# Editing an antibody against a WYL domain-containing protein

A lone tyrosine, set on a strand among arginines and lysines, is the only aromatic residue at this site on a WYL domain-containing protein from Bacillaceae. The binder is an antibody Fv, with residues numbered sequentially along each chain. All structures and outcomes here are computed predictions, untested by experiment.

Target sequence: MNDLLRSMREQIPIDIIYVSNKNIFTKRRILVKSMGEQLIRAYCFNRKLYRTFKKEQILSTQLVYQSQRSS

Starting binder: VH: EVQLVESGGGLVQPGGSLRLSCAASGFTLSDYNMHWVRQAPGKGLEWVASIELNEGDTSYADSVKGRFTISADTSKNTAYLQMNSLRAEDTAVYYCARTTWTGFDYWGQGTLVTVSS VL: DIQMTQSPSSLSASVGDRVTITCRASQSIYNELAWYQQKPGKAPKLLIYSATNLQSGVPSRFSGSRSGTDFTLTISSLQPEDFATYYCQQQSGLPWTFGQGTKVEIK

This is the structural model for those sequences.
């Protein structure tokens, strides 16, 4: 939970384990754009698409810290 | 230019079926979450269904669960709402809309569904 | 379900007036609140997202604010084209819900 908020506030990518409505487990790298009580809206790097995720379906989180050169 | 155009509305008897289409232009449908929102004559807005297109995850209002199915064909850049077992209280203008992370930023002009004997 | 209670149901105001519409969420929705304008016979138009952010192309006389679960749409100087019904909408949880609407009549 705190990691999702930190991803949003600091714009740090976060890896999640997500279970879909169809009970399919996937690992996703996302960047959280907004967060409500039950829903988050995030960019999904795996699909290169924006998506709504249900917070209750996020099974784990891990912030992704990366150094990148400004280009 | 972003545009959404609904079609498929009309007059139908209770218990009947209709399929609504929402044709998108000016953007790629699969880049967005798509929604159907309805408005009964003289009433407020009611969310009906949503689809997230990369996993096909869907969500429905309780009033339509089991009767309505939202879907999309990305090759036609079109979303659909299959409406079965229609009831008089389903009478409304049906809008399709898209979101990213802001709100429903573009809406179609709506298509009227009238359910009446 | 998250209920959005909008007030007033309707109001009349003169051109140039400052108009305030409020929405109260039945539980915390953070900043996940949008405002829409709907003119008769037209689709809704997004005005404000994330409680306070003005959508591109919307006149600056529109603004949004939040205090806890209370949200406010303000029109700083009402114009004739602002005759419409306004809806709030929460995007914090499913089902996605709207307020019942506020009809603004220009008098």
């Amino acid at each position: 939970m705190n990691d999702l908020l930190r991803s949003m506030r600091e714009q740090i990518p976060i890896d999640i384990i997500y279970v879909s409505n169809k009970n399919i487990f996937t690992k996703r790298r996302i960047l959280v754009k907004s967060m409500g009580e039950q829903l988050i809206r995030a960019y999904c790097f795996n699909r290169k698409l924006y998506r709504t995720f249900k917070k209750e379906q996020i099974l784990s989180t891990q912030l992704v810290y990366q150094s990148q050169r400004s280009s | 230019e972003v545009q959404l155009v609904e079609s498929g509305g009309g007059l139908v008897q209770p218990g009947g079926s209709l399929r609504l289409s929402c044709a998108a232009s000016g953007f790629t449908l699969s880049d967005y979450n798509m929604h159907w929102v309805r408005q009964a004559p003289g009433k407020g807005l009611e969310w009906v269904a949503s689809i997230e297109l990369n996993e096909g995850d869907t969500s429905y209002a309780d009033s339509v669960k089991g009767r309505f199915t939202i879907s999309a064909d990305t090759s036609k850049n079109t979303a659909y709402l299959q409406m079965n077992s229609l009831r008089a209280e389903d009478t409304a203008v049906y809008y399709c809309a898209r979101t990213t992370w802001t709100g429903f930023d573009y809406w179609g002009q709506g298509t009227l569904v009238t359910v009446s004997s | 379900d998250i209920q959005m209670t909008q007030s007033p149901s309707s109001l009349s105001a003169s051109v140039g007036d400052r108009v305030t519409i409020t929405c109260r969420a039945s539980q915390s929705i953070y900043n996940e609140l949008a405002w829409y304008q709907q003119k008769p016979g037209k689709a809704p138009k997004l005005l404000i997202y994330s409680a306070t952010n003005l959508q591109s192309g919307v006149p600056s006389r529109f603004s949004g604010s939040r205090s806890g679960t209370d949200f406010t749409l303000t029109i700083s100087s009402l114009q004739p084209e602002d005759f419409a019904t306004y809806y709030c909408q929460q995007q914090s949880g499913l089902p996605w819900t709207f307020g019942q609407g506020t009809k603004v009549e220009i008098k």

Each variant is built on, and compared with, the best design so far, called the reference. The starting binder cannot be placed reliably on the target, so its contacts are unknown.

## Light-chain Y30H and G93L

Y30H shrinks an aromatic residue in CDR-L1, and G93L adds a side chain in CDR-L3. With these edits, the predicted association seems to deteriorate. The pose remains uncertain, offering no explanation, and both are dropped.

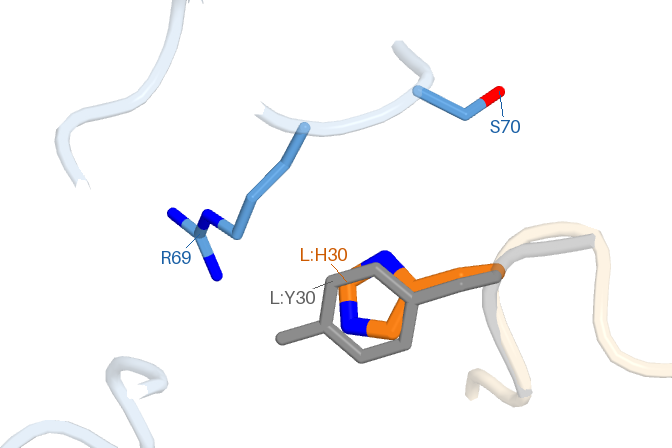
Light-chain Y30H with target R69 and S70, the old binder overlaid on the new pose (old side chain gray, new orange, target residues blue). The close-ups each come from a single predicted structure, whose polar contacts are dashed; only those that persist from model to model count as bonds in the text.

## Heavy-chain N33S and light-chain S92H

N33S shortens a polar side chain in CDR-H1, while S92H puts a ring into CDR-L3. Judged against the reference, this variant's modelled hold is looser. No dependable pose emerges, and neither edit stays.

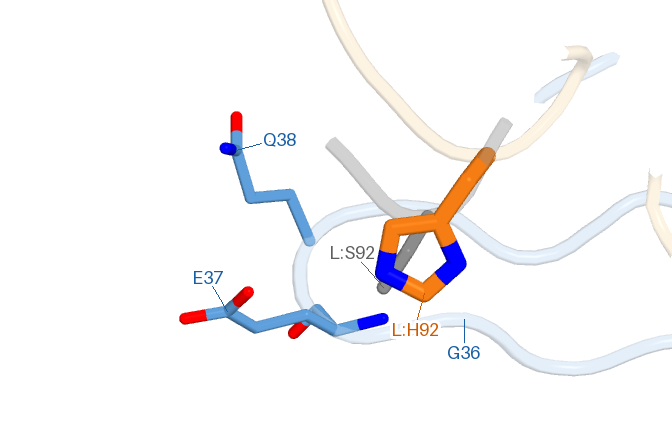
Light-chain S92H with target G36, E37 and Q38.

## Light-chain Q91I

This CDR-L3 edit trades an amide for a branched hydrocarbon. The model suggests that it leaves affinity lower than before. Losing a polar group may matter, but no reliable contacts show why. Q91 stays.

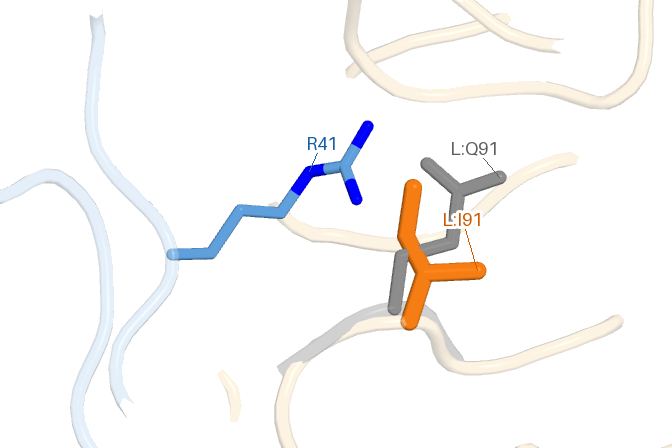
Light-chain Q91I with target R41, the old binder overlaid on the new pose.

## Heavy-chain S30T and D57L

S30T adds a methyl group in CDR-H1, and D57L removes a negative charge from CDR-H2. The variant is predicted to underperform the reference. Its placement is still unresolved, and both edits are discarded.

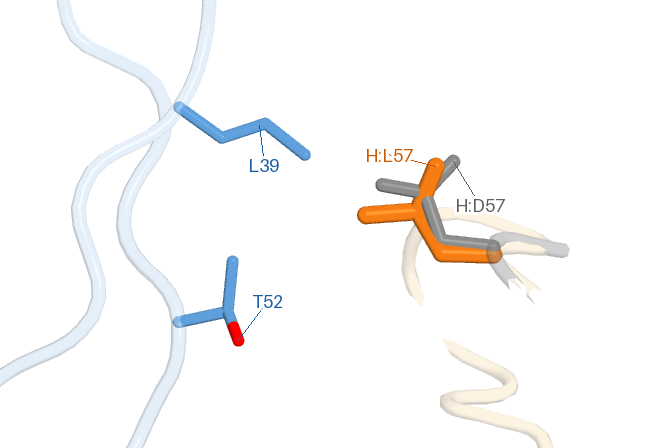
Heavy-chain D57L with target L39 and T52, the old binder overlaid on the new pose.

## Heavy-chain W101Y

This edit substitutes a smaller aromatic residue in CDR-H3. The computed verdict is reduced binding. With the pose uncertain, the cause is unclear, and W101 stays.

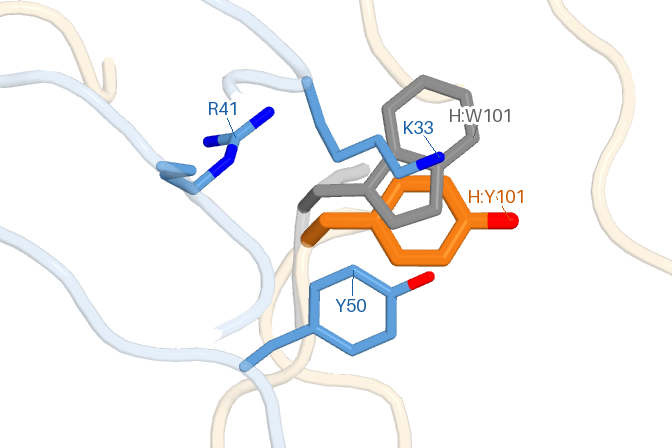
Heavy-chain W101Y with target K33, R41 and Y50.

## Heavy-chain N54D and T100S

N54D adds a negative charge to CDR-H2, and T100S removes a methyl group from CDR-H3. With these edits, the predicted association seems to improve greatly, and the variant becomes the reference.

A credible pose appears. Heavy-chain D54 forms salt bridges with target R28 and R51, packs against R47 and R51, and hydrogen-bonds to R47 through its own backbone. Heavy-chain S100 rests on target Y50. An acid plausibly suits the clustered arginines, though this variant cannot separate the two edits.

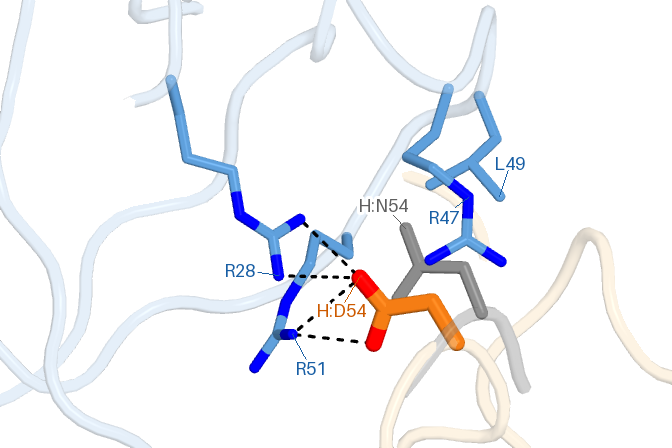
Heavy-chain N54D with target R28, R47, L49 and R51.

## Heavy-chain D54S and S100D

D54S removes the acid paired with target R28 and R51, while S100D places an acid at the position touching target Y50. The modelled hold is far looser than the reference's.

Heavy-chain S54 merely packs against target R47, and D100 still meets Y50. The lost salt bridges are a likely cause, although D100 may contribute. Neither edit is kept.

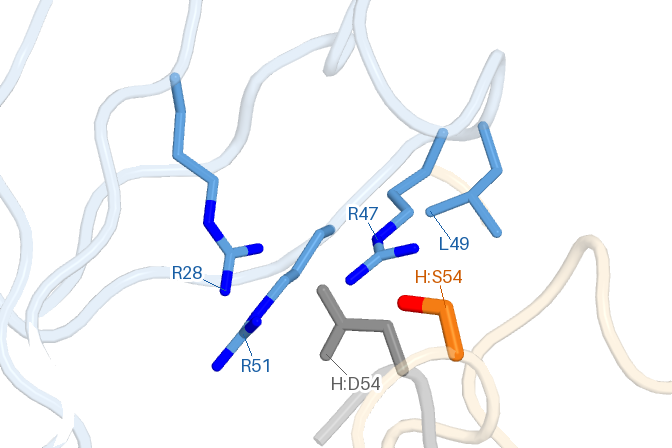
Heavy-chain D54S with target R28, R47, L49 and R51.

## Heavy-chain D54S and light-chain S28A

The same arginine-facing acid becomes serine, now alongside S28A in CDR-L1, where the serine only grazes target E37. The model suggests that affinity ends up much lower than before.

Heavy-chain S54 hydrogen-bonds to target R28 and R51, and light-chain A28 still grazes E37. Other contacts shift, with heavy-chain D31 gaining a salt bridge to target R47 and heavy-chain S100 leaving Y50. Neutral hydrogen bonds appear a poor substitute for charge at position 54. Both edits are dropped.

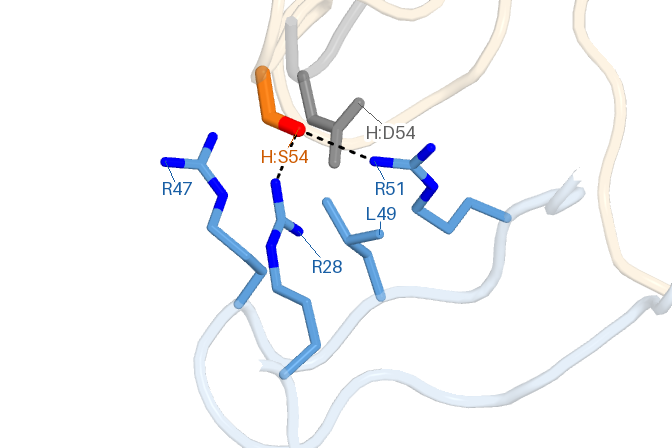
Heavy-chain D54S with target R28, R47, L49 and R51.

## Heavy-chain N33E and E55T

N33 hydrogen-bonds to target T52, while E55 in CDR-H2 forms salt bridges with target R28 and R51. The variant replacing both is predicted to underperform the reference.

Heavy-chain E33 bonds to the side chain and backbone of target T52, but heavy-chain T55 only packs against target S20. Backbone-mediated bonds from CDR-H2 to target R47 and N21 also disappear. Moving an acid away from the arginines probably costs more than it gains, and the reference stands.

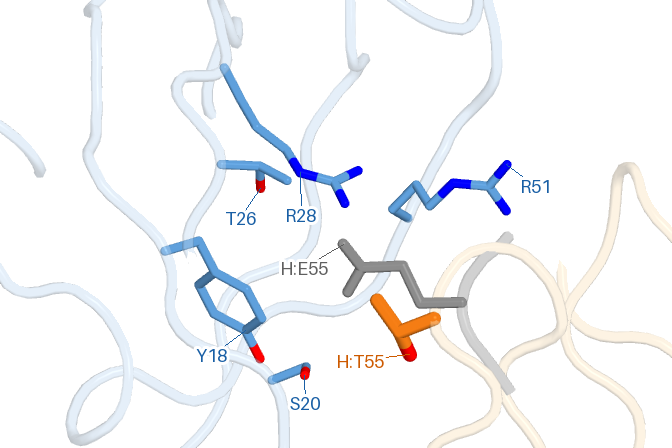
Heavy-chain E55T with target Y18, S20, T26, R28 and R51.

## Light-chain Y30W and L94T

Y30 lies against target G36 and E37. L94 in CDR-L3 packs on target L39 and bonds to Q38 through its own backbone. The computed verdict on replacing both is sharply reduced binding.

The pose becomes unreliable. A small polar threonine may suit L39 poorly, but either edit could be responsible, and neither is kept.

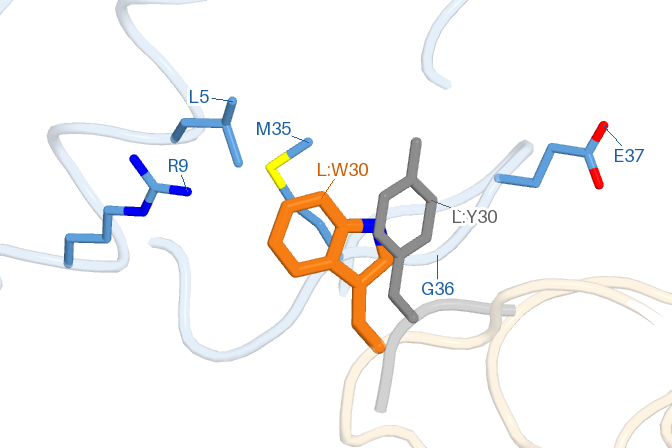
Light-chain Y30W with target L5, R9, M35, G36 and E37.

## Heavy-chain D31S and light-chain Y30W

Y30W again enlarges the ring over target G36 and E37. D31S removes a CDR-H1 acid that only brushes target L49 and Y50. With this pair, the predicted association seems to improve, giving a new reference.

Light-chain W30 extends the packing to target L5 and M35 and hydrogen-bonds to E37. Heavy-chain S31 remains marginal, while heavy-chain E55 gains bonds to target K22 and R47. The broader ring plausibly covers more hydrophobic surface, though D31S may share the credit. Since W30 is tolerated here, L94T becomes the likelier cause of the previous loss.

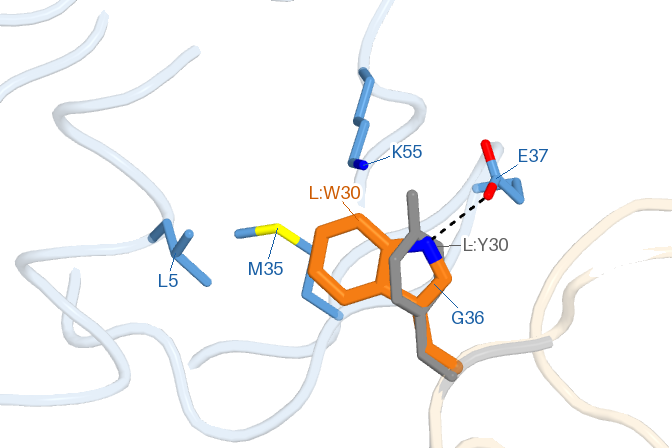
Light-chain Y30W with target L5, M35, G36, E37 and K55.

## Light-chain S28N

S28 makes only glancing contact with target E37. With asparagine there, the modelled hold is neither clearly firmer nor looser. Light-chain N28 is just as peripheral, which probably explains the indifference. S28 stays.

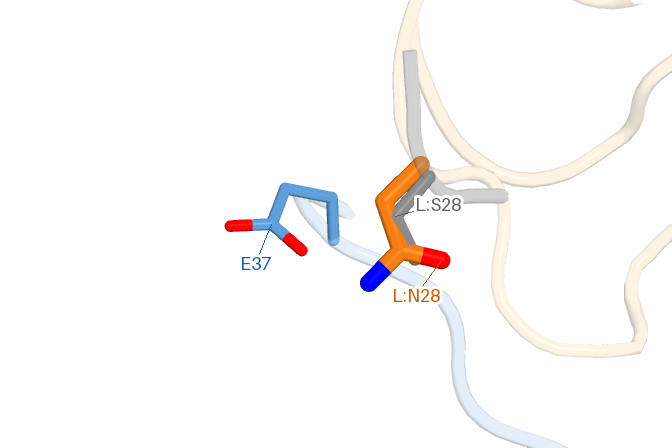
Light-chain S28N with target E37.

## Heavy-chain E55I and D57N

E55 pairs with target R28, R47 and R51, and its backbone bonds to K22. D57 pairs with target R51, packs on S20 and N21, and bonds to the N21 backbone. The model suggests that neutralizing both leaves affinity far lower than before.

The binder no longer settles into a dependable pose. Stripping charge from a loop facing arginines is the likely reason, though the separate costs are unknown. Both acids stay.

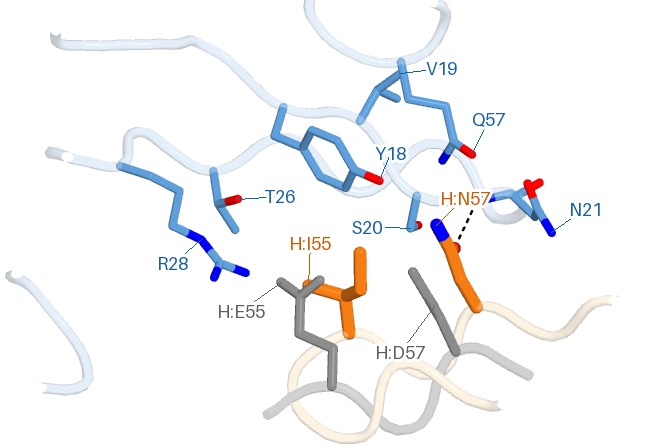
Heavy-chain E55I and D57N with target Y18, V19, S20, N21, T26, R28 and Q57.

## Heavy-chain D54L

In the current reference, D54 forms salt bridges with target R28, R47 and R51 and packs against L49 and R51. The leucine variant is predicted to underperform by a wide margin.

Heavy-chain L54 packs on target R47 and R51 but cannot pair with their charges, and heavy-chain E52 loses contact with target T52. This single edit supports what both serine variants imply: the position seems to need its carboxylate. D54 stays.

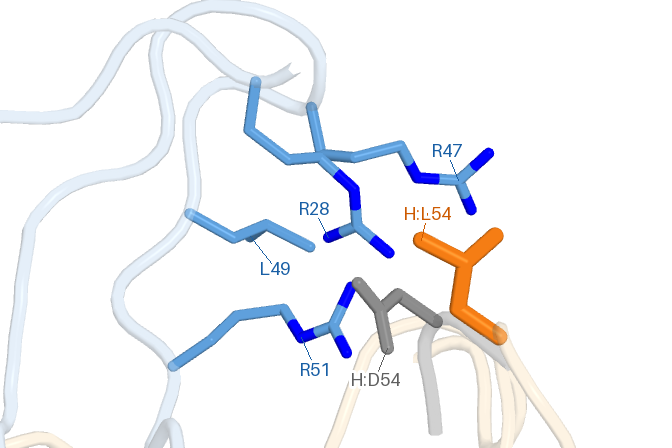
Heavy-chain D54L with target R28, R47, L49 and R51.

## Heavy-chain G56R

G56 in CDR-H2 sits just within reach of target K22. The computed verdict on arginine here is essentially unchanged binding.

Heavy-chain R56 finds no lasting partner, perhaps escaping repulsion by pointing into solvent. Heavy-chain D54 loses its backbone bond to target R47 and light-chain L94 slips off target L39, at no evident cost. G56 stays.

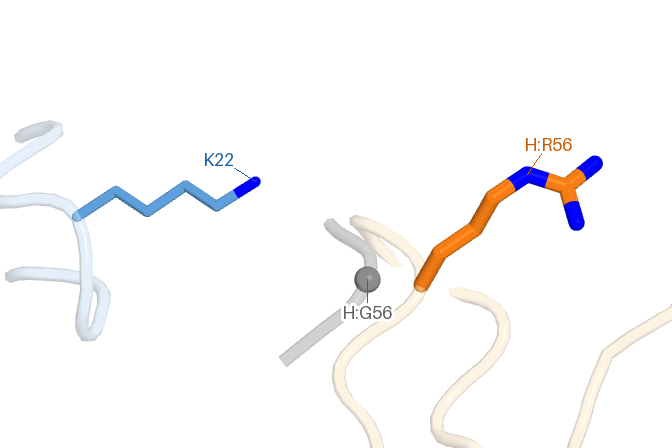
Heavy-chain G56R with target K22.

## Heavy-chain E55D

E55 reaches target R28, R47 and R51 with its acid and K22 with its backbone. With the side chain one carbon shorter, the predicted association seems to improve, and the variant becomes the reference.

Heavy-chain D55 keeps the bonds to target K22, R28 and R51 but gives up R47, against which heavy-chain D54 now packs. Heavy-chain D57 loses its salt bridge to target R51. These contacts do not readily explain the gain; a shorter acid may sacrifice less flexibility on binding.

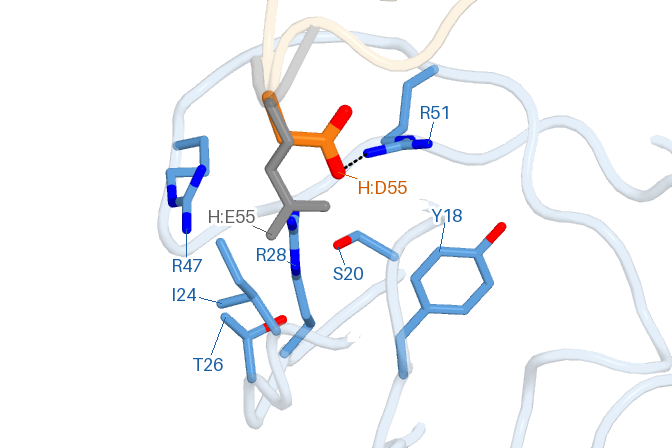
Heavy-chain E55D with target Y18, S20, I24, T26, R28, R47 and R51.

## Heavy-chain T102Y

T102 in CDR-H3 lightly touches target R41. Judged against the reference, the tyrosine variant's modelled hold is looser.

Heavy-chain Y102 makes no stable contact. Heavy-chain W101 now packs on target R41 but loses its backbone bond to it, while heavy-chain D55 loses target K22 and light-chain L94 loses target L39. The bulky ring may shift the interface without contributing to it. T102 stays.

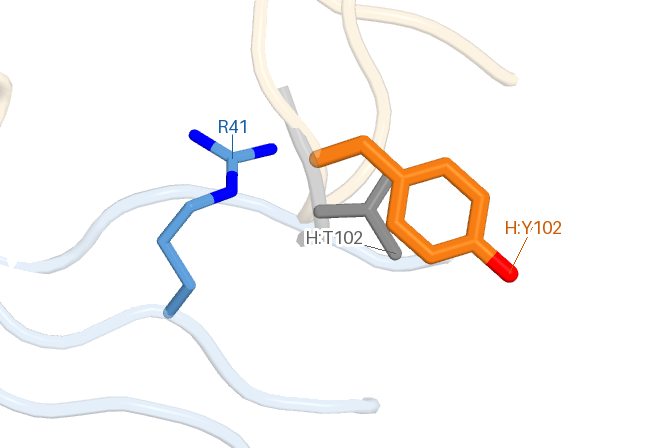
Heavy-chain T102Y with target R41.

## The resulting design

The best design carries heavy-chain D31S, N54D, E55D and T100S, plus light-chain Y30W. It is predicted to bind far better than the start, with a confidently modelled interface.

Final binder: VH: EVQLVESGGGLVQPGGSLRLSCAASGFTLSSYNMHWVRQAPGKGLEWVASIELDDGDTSYADSVKGRFTISADTSKNTAYLQMNSLRAEDTAVYYCARTSWTGFDYWGQGTLVTVSS VL: DIQMTQSPSSLSASVGDRVTITCRASQSIWNELAWYQQKPGKAPKLLIYSATNLQSGVPSRFSGSRSGTDFTLTISSLQPEDFATYYCQQQSGLPWTFGQGTKVEIK

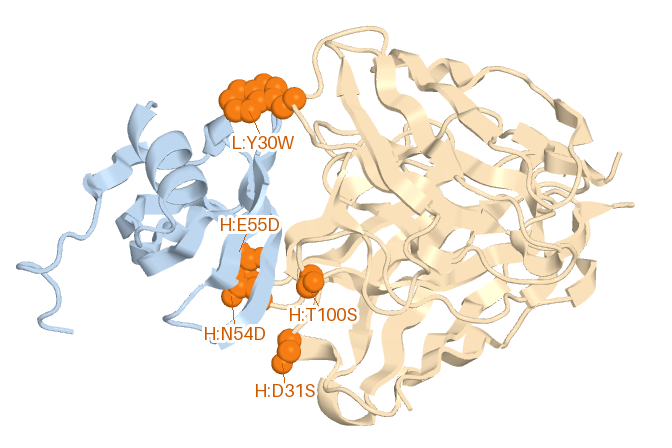
The final complex, with the target pale blue, the binder pale orange and side chains that differ from the start as orange spheres.

## What this target wants

Above all, the predictions favor an acidic CDR-H2 facing target R28, R47 and R51. Heavy-chain position 54 prefers aspartate, and 55 prefers aspartate to glutamate. Heavy-chain E52 adds a salt bridge to target R51, while heavy-chain D57 lies against target S20 and N21.

They also favor large nonpolar side chains around that charged patch: light-chain W30 over target L5 and M35 through E37, light-chain L94 and W96 on target L39, and heavy-chain W101 on target K33 and Y50. Small heavy-chain S100 sits against Y50, and light-chain E32 pairs with target R41. Most of these preferences rest on paired edits or modelled contacts alone.

The predictions argue against neutralizing the CDR-H2 acids, putting tyrosine at heavy-chain 101 or 102, or replacing light-chain Q91 with isoleucine. The edits tried alone at light-chain 28 and heavy-chain 56 offer no expected gain.